# Antibody side chains at the helical face of a DUF5133 protein

The site on this DUF5133 domain-containing protein poses a problem of mixed chemistry. Its helices present nonpolar side chains close to acidic, basic and amide groups, and an adjoining loop carries an arginine. A binder, here an antibody Fv, has to cover the nonpolar surface without stranding the polar groups beside it.

Target sequence: MLMAHPAVLKNLIEQYDTLRILHAEDGSPEVQQRMDDVAYTLCVATGTRDVDAALIAARHQLPGARPEDDSLLTTT

Starting Fv: VH: EVKLEESGGGLVQPGGSMKLSCVASRFDITLAFMNWVRQSPEKGLEWVAQIFPNILGAATHYAESVKGRFTISRDDSKSSVYLQMNNLRAEDTGIYYCTGGRFKNWGQGTLVTVSA VL: DIVMTQAAPSVPVTPGESVSISCRSSKSLLDKHGVIDLYWFLQRPGQSPQLLIYRASNRFSGVPDRFSGSGSGTAFTLRISRVEAEDVGVYYCMQTLEYPFTFGAGTKLELK

Folding the sequences together gives this model.
């Protein structure tokens, strides 16, 4: 699968960010599961191995991306 | 606690059709990859089908033995996943499990028996 | 299709012993990202499978630390230290590198 459309990536980033806030307030197993699922979906949508790499890759597809952000991606 | 509950199994003649349902509670399936896995004494555990989250276009994948006969679908508004099974054969007999969240959550299974 | 082989159909064990269960794949399960797409499940009598280990070595939440997974390439091991009565059941490995996802035939853990 090629990288998903920017609108999908923006939606997934927003859901991930919302869940991070919710998890900080409510660390329940249910909230953790939702966070794990959105993180994995981001990885699939971006063709990356973990959510940190997924977020970097996704942000490069959104308005306002900077060229230097490519240097922050890891190869491993 | 997380629950997946399968239903719709039973006895069916070869060539018949059956639709299985899986309802989730306390497990938000909206962003989960969902699967059906079946189990029989002869073949053990056998993956049957997967459906992607709707935001990824609900893409589907099937085991070769069920392609063209089975259809996996989801309805996130009802927290449900379905398996439509057509042209059933004796080899389709088994316990059918709904599983998702990268195989972290499993239902109790529903028995499907295909017998003349 | 990737064939998953669990050579031992059963393993008898005395409570308190440690045991290892083996699984082999017909091709390397290392994906292009360096992730090993190998899972371990336990199915207790009368129950559905439950996840123990993902990515060959990561314990799922709530799984006791006496369970550990190891291996790479095509050879994988599930180790259970200090086996307890509740560990009785059938252990399955599964790969998700390629469709169709495939399981081993299972290894039954039995108390002596």
């Amino acid at each position: 699968m090629l990288m998903a459309h920017p609108a999908v990536l923006k939606n997934l980033i927003e859901q991930y960010d919302t869940l991070r806030i919710l998890h900080a307030e409510d660390g329940s197993p249910e909230v953790q599961q939702r966070m794990d699922d959105v993180a994995y979906t981001l990885c699939v949508a971006t063709g990356t191995r973990d959510v940190d790499a997924a977020l970097i890759a996704a942000r490069h597809q959104l308005p306002g991306a900077r060229p230097e952000d490519d240097s922050l991606l890891t190869t491993t | 606690e997380v629950k997946l509950e399968e239903s719709g199994g039973g006895l069916v003649q070869p060539g018949g059709s059956m639709k299985l349902s899986c309802v989730a509670s306390r497990f938000d399936i909206t962003l989960a990859f969902m699967n059906w896995v079946r189990q029989s004494p002869e073949k053990g555990l056998e993956w049957v089908a997967q459906i992607f989250p709707n935001i990824l276009g609900a893409a589907t994948h099937y085991a070769e033995s069920v392609k063209g006969r089975f259809t996996i679908s989801r309805d996130d508004s009802k927290s449900s996943v379905y398996l439509q099974m057509n042209n059933l054969r004796a080899e389709d007999t088994g316990i059918y499990y709904c599983t998702g969240g990268r195989f972290k959550n499993w239902g109790q299974g529903t028995l499907v028996t295909v017998s003349a | 299709d990737i064939v998953m082989t669990q050579a031992a159909p059963s393993v008898p064990v005395t409570p308190g012993e440690s045991v290892s269960i083996s699984c082999r794949s017909s091709k390397s399960l290392l994906d292009k990202h360096g992730v090993i797409d190998l899972y371990w499940f336990l199915q207790r009598p009368g129950q559905s499978p439950q996840l123990l280990i993902y990515r060959a070595s990561n314990r799922f939440s709530g799984v006791p630390d006496r369970f550990s997974g190891s291996g790479s390439g095509t050879a994988f091991t599930l180790r259970i230290s200090r086996v307890e009565a509740e560990d009785v059941g059938v252990y399955y490995c599964m790969q998700t590198l390629e469709y169709p996802f495939t399981f081993g035939a299972g290894t039954k853990l039995e108390l002596k």

All structures are modeled, and every statement about binding is a prediction drawn from those models rather than a measurement. Residues are numbered sequentially along each chain, not by an antibody scheme. Each design is built on, and compared with, the best design so far.

## CDR-H1 and the neighboring loops

The first design combines VH Leu31Lys, Pro53Ile and Arg102Asn and is strongly disfavored by the calculation. Originally, VH Leu31 lies against target Asp37 and Val38 and hydrogen-bonds through its backbone to Thr41. VH Pro53 grazes target Thr41, and VH Arg102 rests on target Tyr40. The variant has no reliable modeled placement, so its contacts are unknown, though a charged lysine may suit the valine surface poorly.

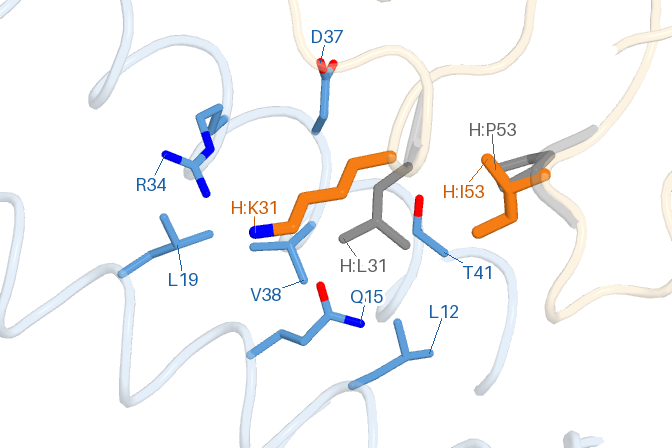
VH Leu31Lys and Pro53Ile are overlaid on the earlier pose near target Asp37, Val38 and Thr41, with old side chains gray, new ones orange and target residues blue. Each close-up shows one of several predicted models, with close polar atoms joined by dashes; the text counts only contacts that most of the models share.

VH Leu31Met, Ala32Asn and Leu56Phe together come out far behind in the prediction, again without a dependable complex. VH Ala32 only brushes target Asp37, while VH Leu56 covers target Thr41 and Val44. Larger residues could crowd either spot, but the three effects cannot be separated.

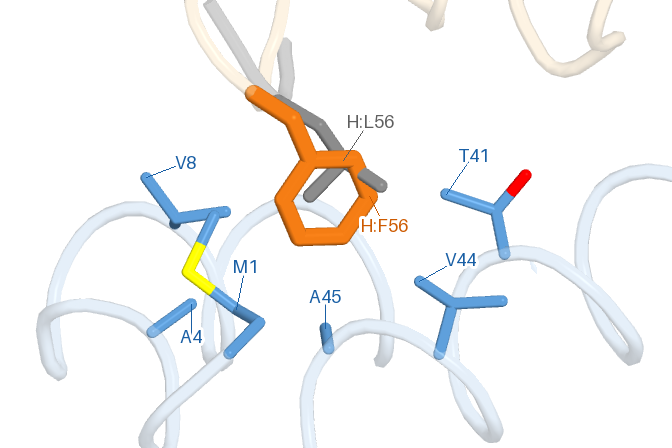
VH Leu56Phe is overlaid on the earlier pose near target Thr41, Val44 and Ala45.

The combination of VH Phe27Trp, Ala32Asn and Ile55Gly is predicted to diminish binding greatly, and its placement is uncertain. VH Phe27 normally meets target Gln33, and VH Ile55 fills a patch formed by target Val8, Asn11 and Leu12. Glycine has no side chain to cover that patch, which is one plausible cost.

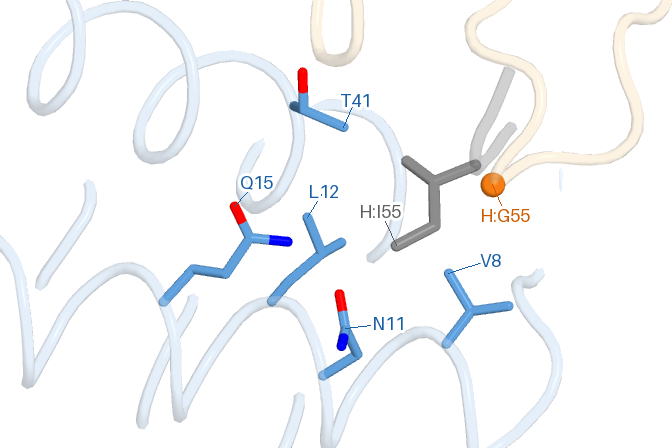
VH Ile55Gly is shown with target Val8, Asn11 and Leu12.

With VH Asp28Ser, VH Gly101Tyr and VL Arg55Leu, the design falls far behind in the prediction and yields no trustworthy pose. Serine cannot keep the salt bridge from VH Asp28 to target Arg34. Tyrosine adds bulk where VH Gly101 skims target Gln33 and Asp37, and leucine replaces a VL arginine that only grazes target Arg49. Any of these could contribute.

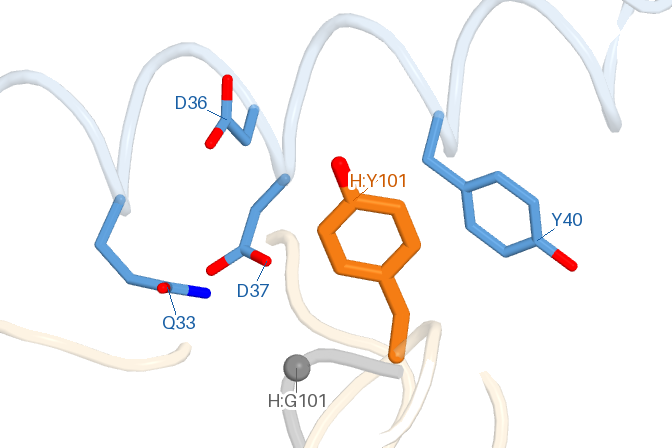
VH Gly101Tyr is shown with target Gln33, Asp36, Asp37 and Tyr40.

## VH position 55 and the periphery

VH Ile55Val alone is disfavored by the calculation. Valine keeps the contact with target Leu12 but loses Val8 and Asn11. The two side chains share their branched, nonpolar character, so the likely cost is the reach of the missing carbon.

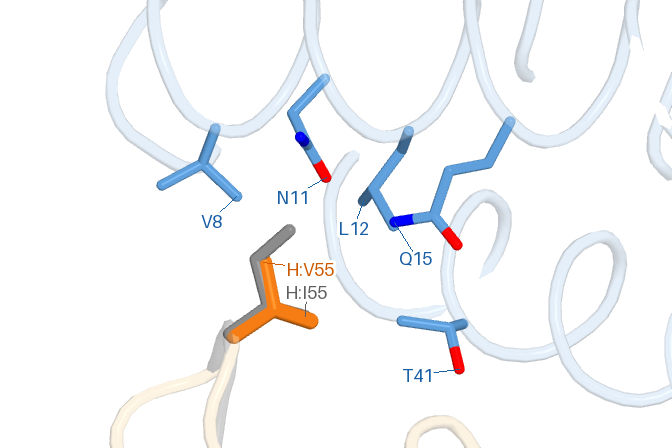
VH Ile55Val is shown with target Val8, Asn11 and Leu12.

VL Ala56Val is predicted to boost binding and is carried forward. Neither residue makes steady contact with the target. Nearby, VL Asp31 gains a salt bridge to target Arg49, while VL His33 loses its backbone hydrogen bond to that arginine. The effect appears indirect, and the contacts do not establish its cause.

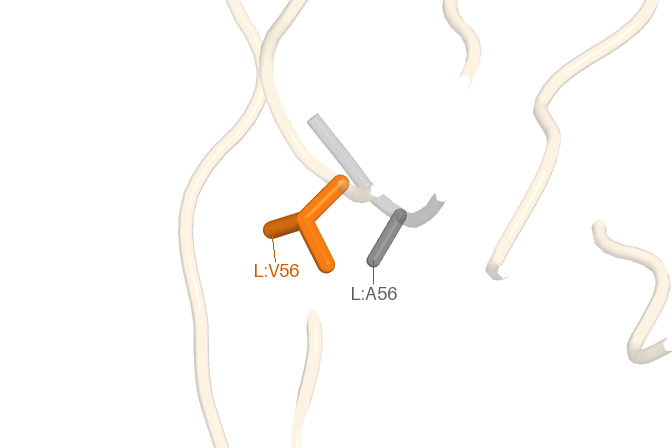
VL Ala56Val is shown with no target residue close enough to be drawn.

VH Phe27Leu leaves predicted binding about the same and is not adopted. Leucine meets target Gln33 just as phenylalanine does, although a contact between VH Arg26 and target Glu30 disappears. An aromatic ring thus seems unnecessary for touching this glutamine.

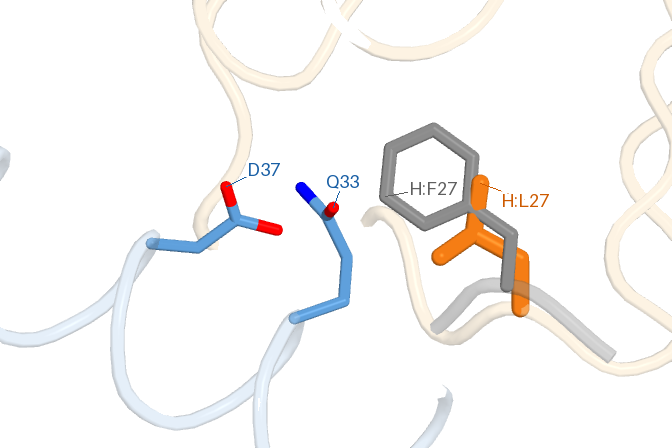
VH Phe27Leu is shown with target Gln33 and Asp37.

For VH Ile55Phe, the prediction is a large drop in binding. The complex can no longer be modeled with confidence, whereas isoleucine sits against target Val8, Asn11 and Leu12. Together with the valine result, this suggests a patch that selects for shape, with valine too short and a rigid ring too bulky.

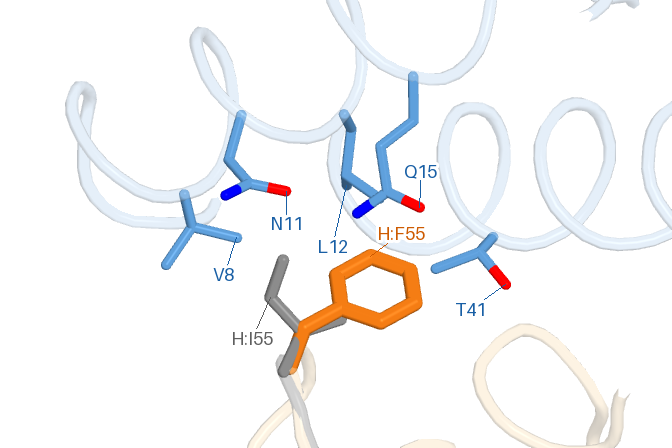
VH Ile55Phe is overlaid on the earlier pose near target Val8, Asn11 and Leu12.

## The central helix and the Arg49 loop

A design carrying VH Asp28Glu, VH Asn105Tyr and VL Asp31Ser is heavily disfavored by the calculation, with no secure placement. It alters the VH Asp28 contact with target Arg34, the VH Asn105 hydrogen bond to target Gln33, and the VL Asp31 salt bridge to target Arg49. Glutamate retains the charge but moves it outward, and serine removes it. Disturbing these polar pairings together may be too costly.

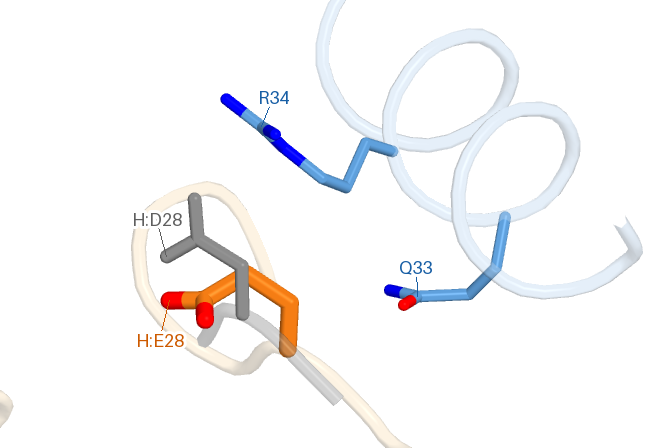
VH Asp28Glu is shown with target Gln33 and Arg34.

VH Phe33Asp, Gly101Tyr and Asn105Asp also come out far behind in the prediction, and no credible pose emerges. VH Phe33 spans target Tyr40, Thr41 and Val44, a surface where a small carboxylate would probably be a poor substitute. The other mutations add bulk and negative charge near target Gln33, so the blame may be shared.

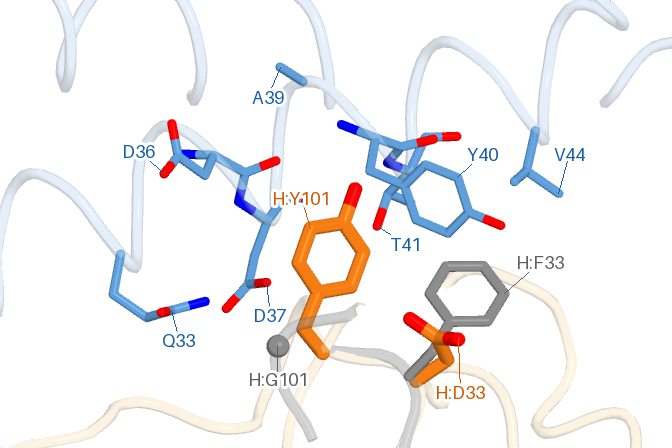
VH Gly101Tyr and Phe33Asp are overlaid on the earlier pose near target Gln33, Asp37, Tyr40, Thr41 and Val44.

The calculation favors VH Leu31Phe, VH Phe52Tyr and VL Asp37Gln, and all three are retained. At this stage VH Leu31 touches target Val38 and makes the backbone hydrogen bond to Thr41. Phenylalanine keeps both and extends to target Leu12, Gln15 and Asp37.

VH position 52 still only grazes target Val44, and VL position 37 still lacks steady contact. Elsewhere, VL His33 gains contact with target Thr48, while VL Asp31 and Val35 release target Arg49 and VH Arg26 leaves target Glu30. The ring's wider coverage is the most plausible source of the gain, though it is not tested alone.

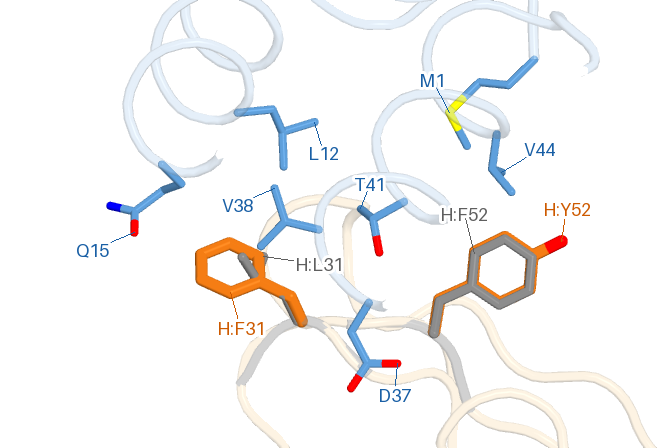
VH Leu31Phe and Phe52Tyr are shown with target Leu12, Gln15, Asp37, Val38, Thr41 and Val44.

VH Phe31Leu, Ala32Val and Phe33Tyr are predicted to diminish binding sharply, leaving the pose unresolved. Leucine gives up the broad ring at 31, but earlier designs dock with it, so it is unlikely to be the whole explanation. Valine may crowd target Asp37, or the new hydroxyl may fit badly around target Tyr40, Thr41 and Val44.

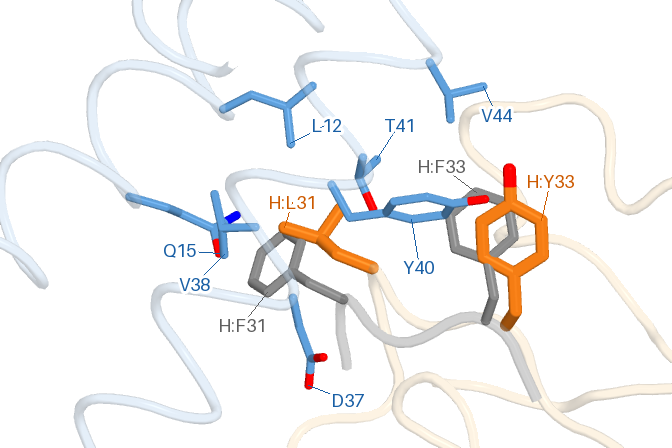
VH Phe31Leu and Phe33Tyr are shown with target Leu12, Val38, Tyr40, Thr41 and Val44.

VH Phe27His, VH Ala32Gly and VL His33Leu come out ahead in the prediction and form the new best design so far. VH His27 keeps the contact with target Gln33, adds Arg34 and hydrogen-bonds to Asp37, which a phenylalanine side chain cannot do. VH Gly32, like alanine, only skims target Asp37.

VL Leu33 gives up histidine's hydrogen bond to the target Gly47 backbone, but lies along Gly47, Thr48 and Arg49 and forms a backbone hydrogen bond to Arg49. VL Val35 regains that arginine, VH Glu1 makes a backbone hydrogen bond to target Glu30, and VH Val2 meets target Gln33. With both edges of the interface changing, no single mutation can take the credit.

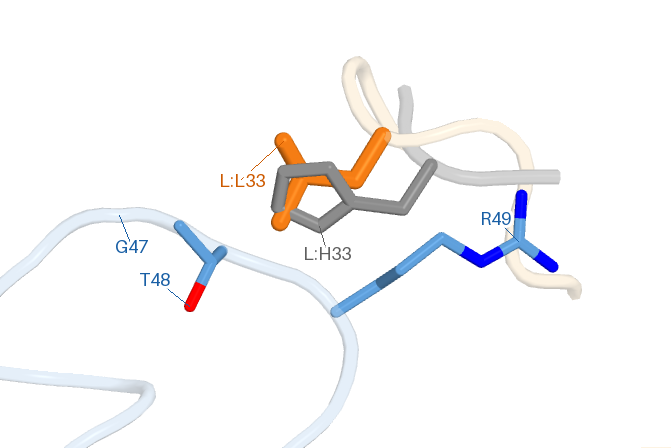
VL His33Leu is shown with target Gly47, Thr48 and Arg49.

## The rim and the nonpolar center

VH Asn105Gln makes little difference to the prediction and is set aside. Asparagine now has only slight contact with target Gln33, whereas the longer glutamine rests against it and forms a hydrogen bond. The added contact brings no clear benefit, perhaps because water serves these amides equally well.

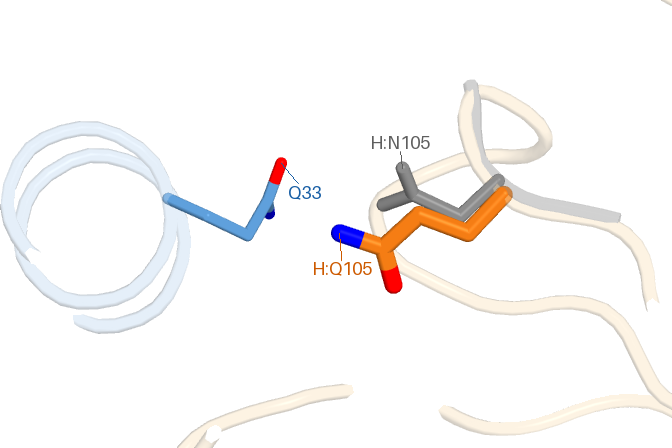
VH Asn105Gln is shown with target Gln33.

Combining VH Gly32Asp, Ile55Val and Leu56Asn is strongly disfavored by the calculation, and no convincing complex results. Aspartate would bring a like charge near target Asp37, and asparagine would put an amide where leucine covers target Thr41 and Val44. Valine at 55 is already disfavored alone, though less severely, so the other mutations probably add to the loss.

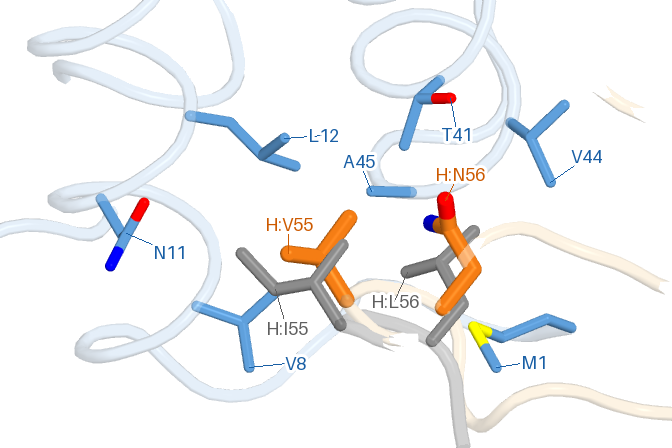
VH Leu56Asn and Ile55Val are overlaid on the earlier pose near target Val8, Leu12, Thr41 and Val44.

VL Leu33Phe comes out roughly level in the prediction, so leucine stays. The ring keeps target Thr48 and Arg49, including the backbone hydrogen bond, but loses Gly47. VL Val35 also loses target Arg49, while VH Leu56 gains target Ala45. This edge appears to accommodate more than one nonpolar shape.

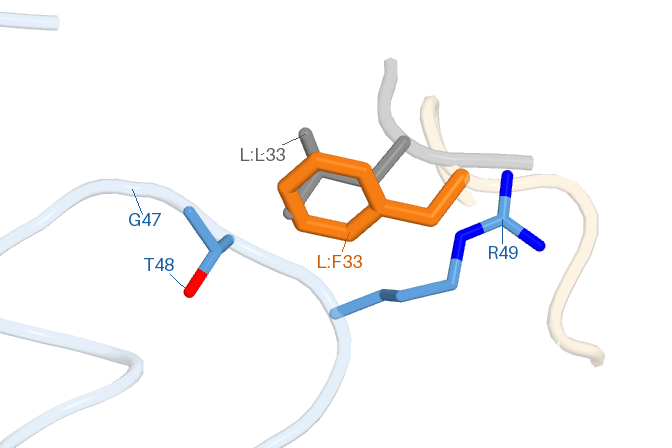
VL Leu33Phe is shown with target Gly47, Thr48 and Arg49.

A large loss of binding is predicted for VH Phe33Leu, VH Leu56Asn and VL Leu33Pro, whose placement is unreliable. Both VH mutations change residues that cover target Thr41 and Val44, one becoming smaller and the other polar. Proline restricts the VL backbone where it hydrogen-bonds to target Arg49. Their separate costs are unknown.

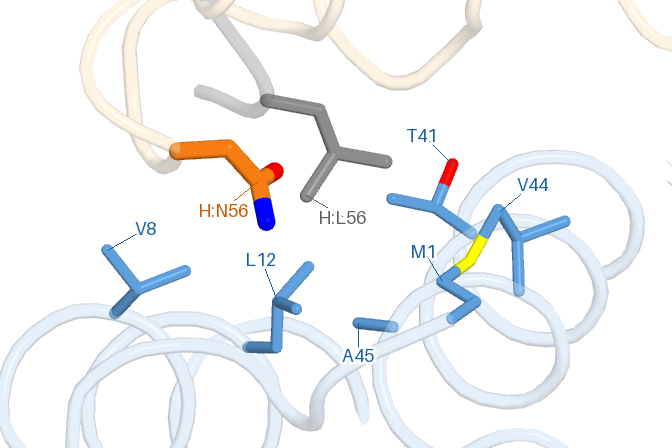
VH Leu56Asn is shown with target Thr41, Val44 and Ala45.

VH His27Phe, VH Gly32Ala and VL Leu30Val come out behind in the prediction. VH Phe27 retains target Gln33 but loses Arg34 and the hydrogen bond to Asp37, while VH Ala32 now presses against that aspartate. VH Glu1 and Val2 lose their respective contacts with target Glu30 and Gln33. VL position 30 has no steady contact either way. The result supports VH His27 and Gly32 as a pair, although an indirect VL effect remains possible.

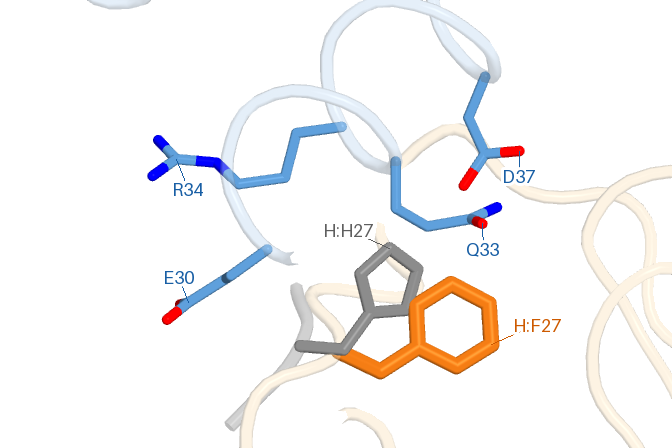
VH His27Phe is shown with target Glu30, Gln33, Arg34 and Asp37.

## What the target wants from a binder

The best design overall carries VH Phe27His, Leu31Phe, Ala32Gly and Phe52Tyr, with VL His33Leu, Asp37Gln and Ala56Val. It comes out far ahead of the starting Fv in the prediction, and its interface is modeled with confidence.

Final Fv: VH: EVKLEESGGGLVQPGGSMKLSCVASRHDITFGFMNWVRQSPEKGLEWVAQIYPNILGAATHYAESVKGRFTISRDDSKSSVYLQMNNLRAEDTGIYYCTGGRFKNWGQGTLVTVSA VL: DIVMTQAAPSVPVTPGESVSISCRSSKSLLDKLGVIQLYWFLQRPGQSPQLLIYRVSNRFSGVPDRFSGSGSGTAFTLRISRVEAEDVGVYYCMQTLEYPFTFGAGTKLELK

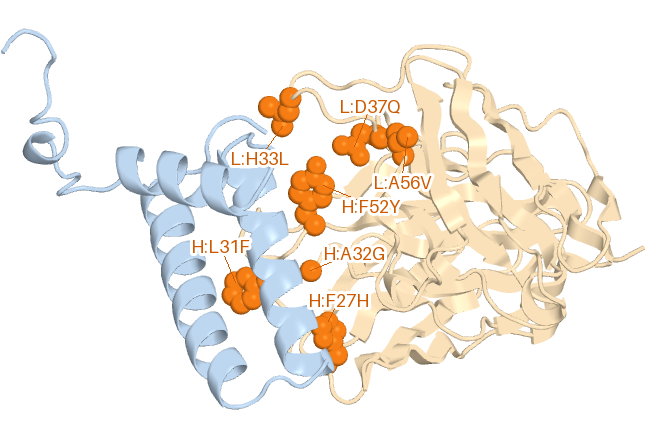
The whole final complex is shown with the target pale blue, the binder pale orange and side chains that differ from the start as orange spheres.

The predictions favor a closely fitted nonpolar center. VH Phe31 spans target Leu12, Gln15, Asp37 and Val38, while VH Phe33 and Leu56 cover target Thr41 and Val44. The clearest single preference is for isoleucine at VH 55, against target Val8, Asn11 and Leu12.

Around that center, the favored design pairs target Asp37 with a hydrogen-bonding VH His27 and keeps VH 32 minimal. VH Asp28 lies against target Arg34, VH Arg102 rests on target Tyr40, and VH Lys104 forms a salt bridge with target Asp36, though none is tested alone. At the target loop from Gly47 to Arg49, leucine or phenylalanine serves about equally at VL 33.

The predictions argue against valine or phenylalanine at VH 55. Less certainly, because the evidence comes from combined mutations, they also argue against residues larger than alanine at VH 32, tyrosine at VH 101, and polar or charged replacements at VH 31, 33 and 56.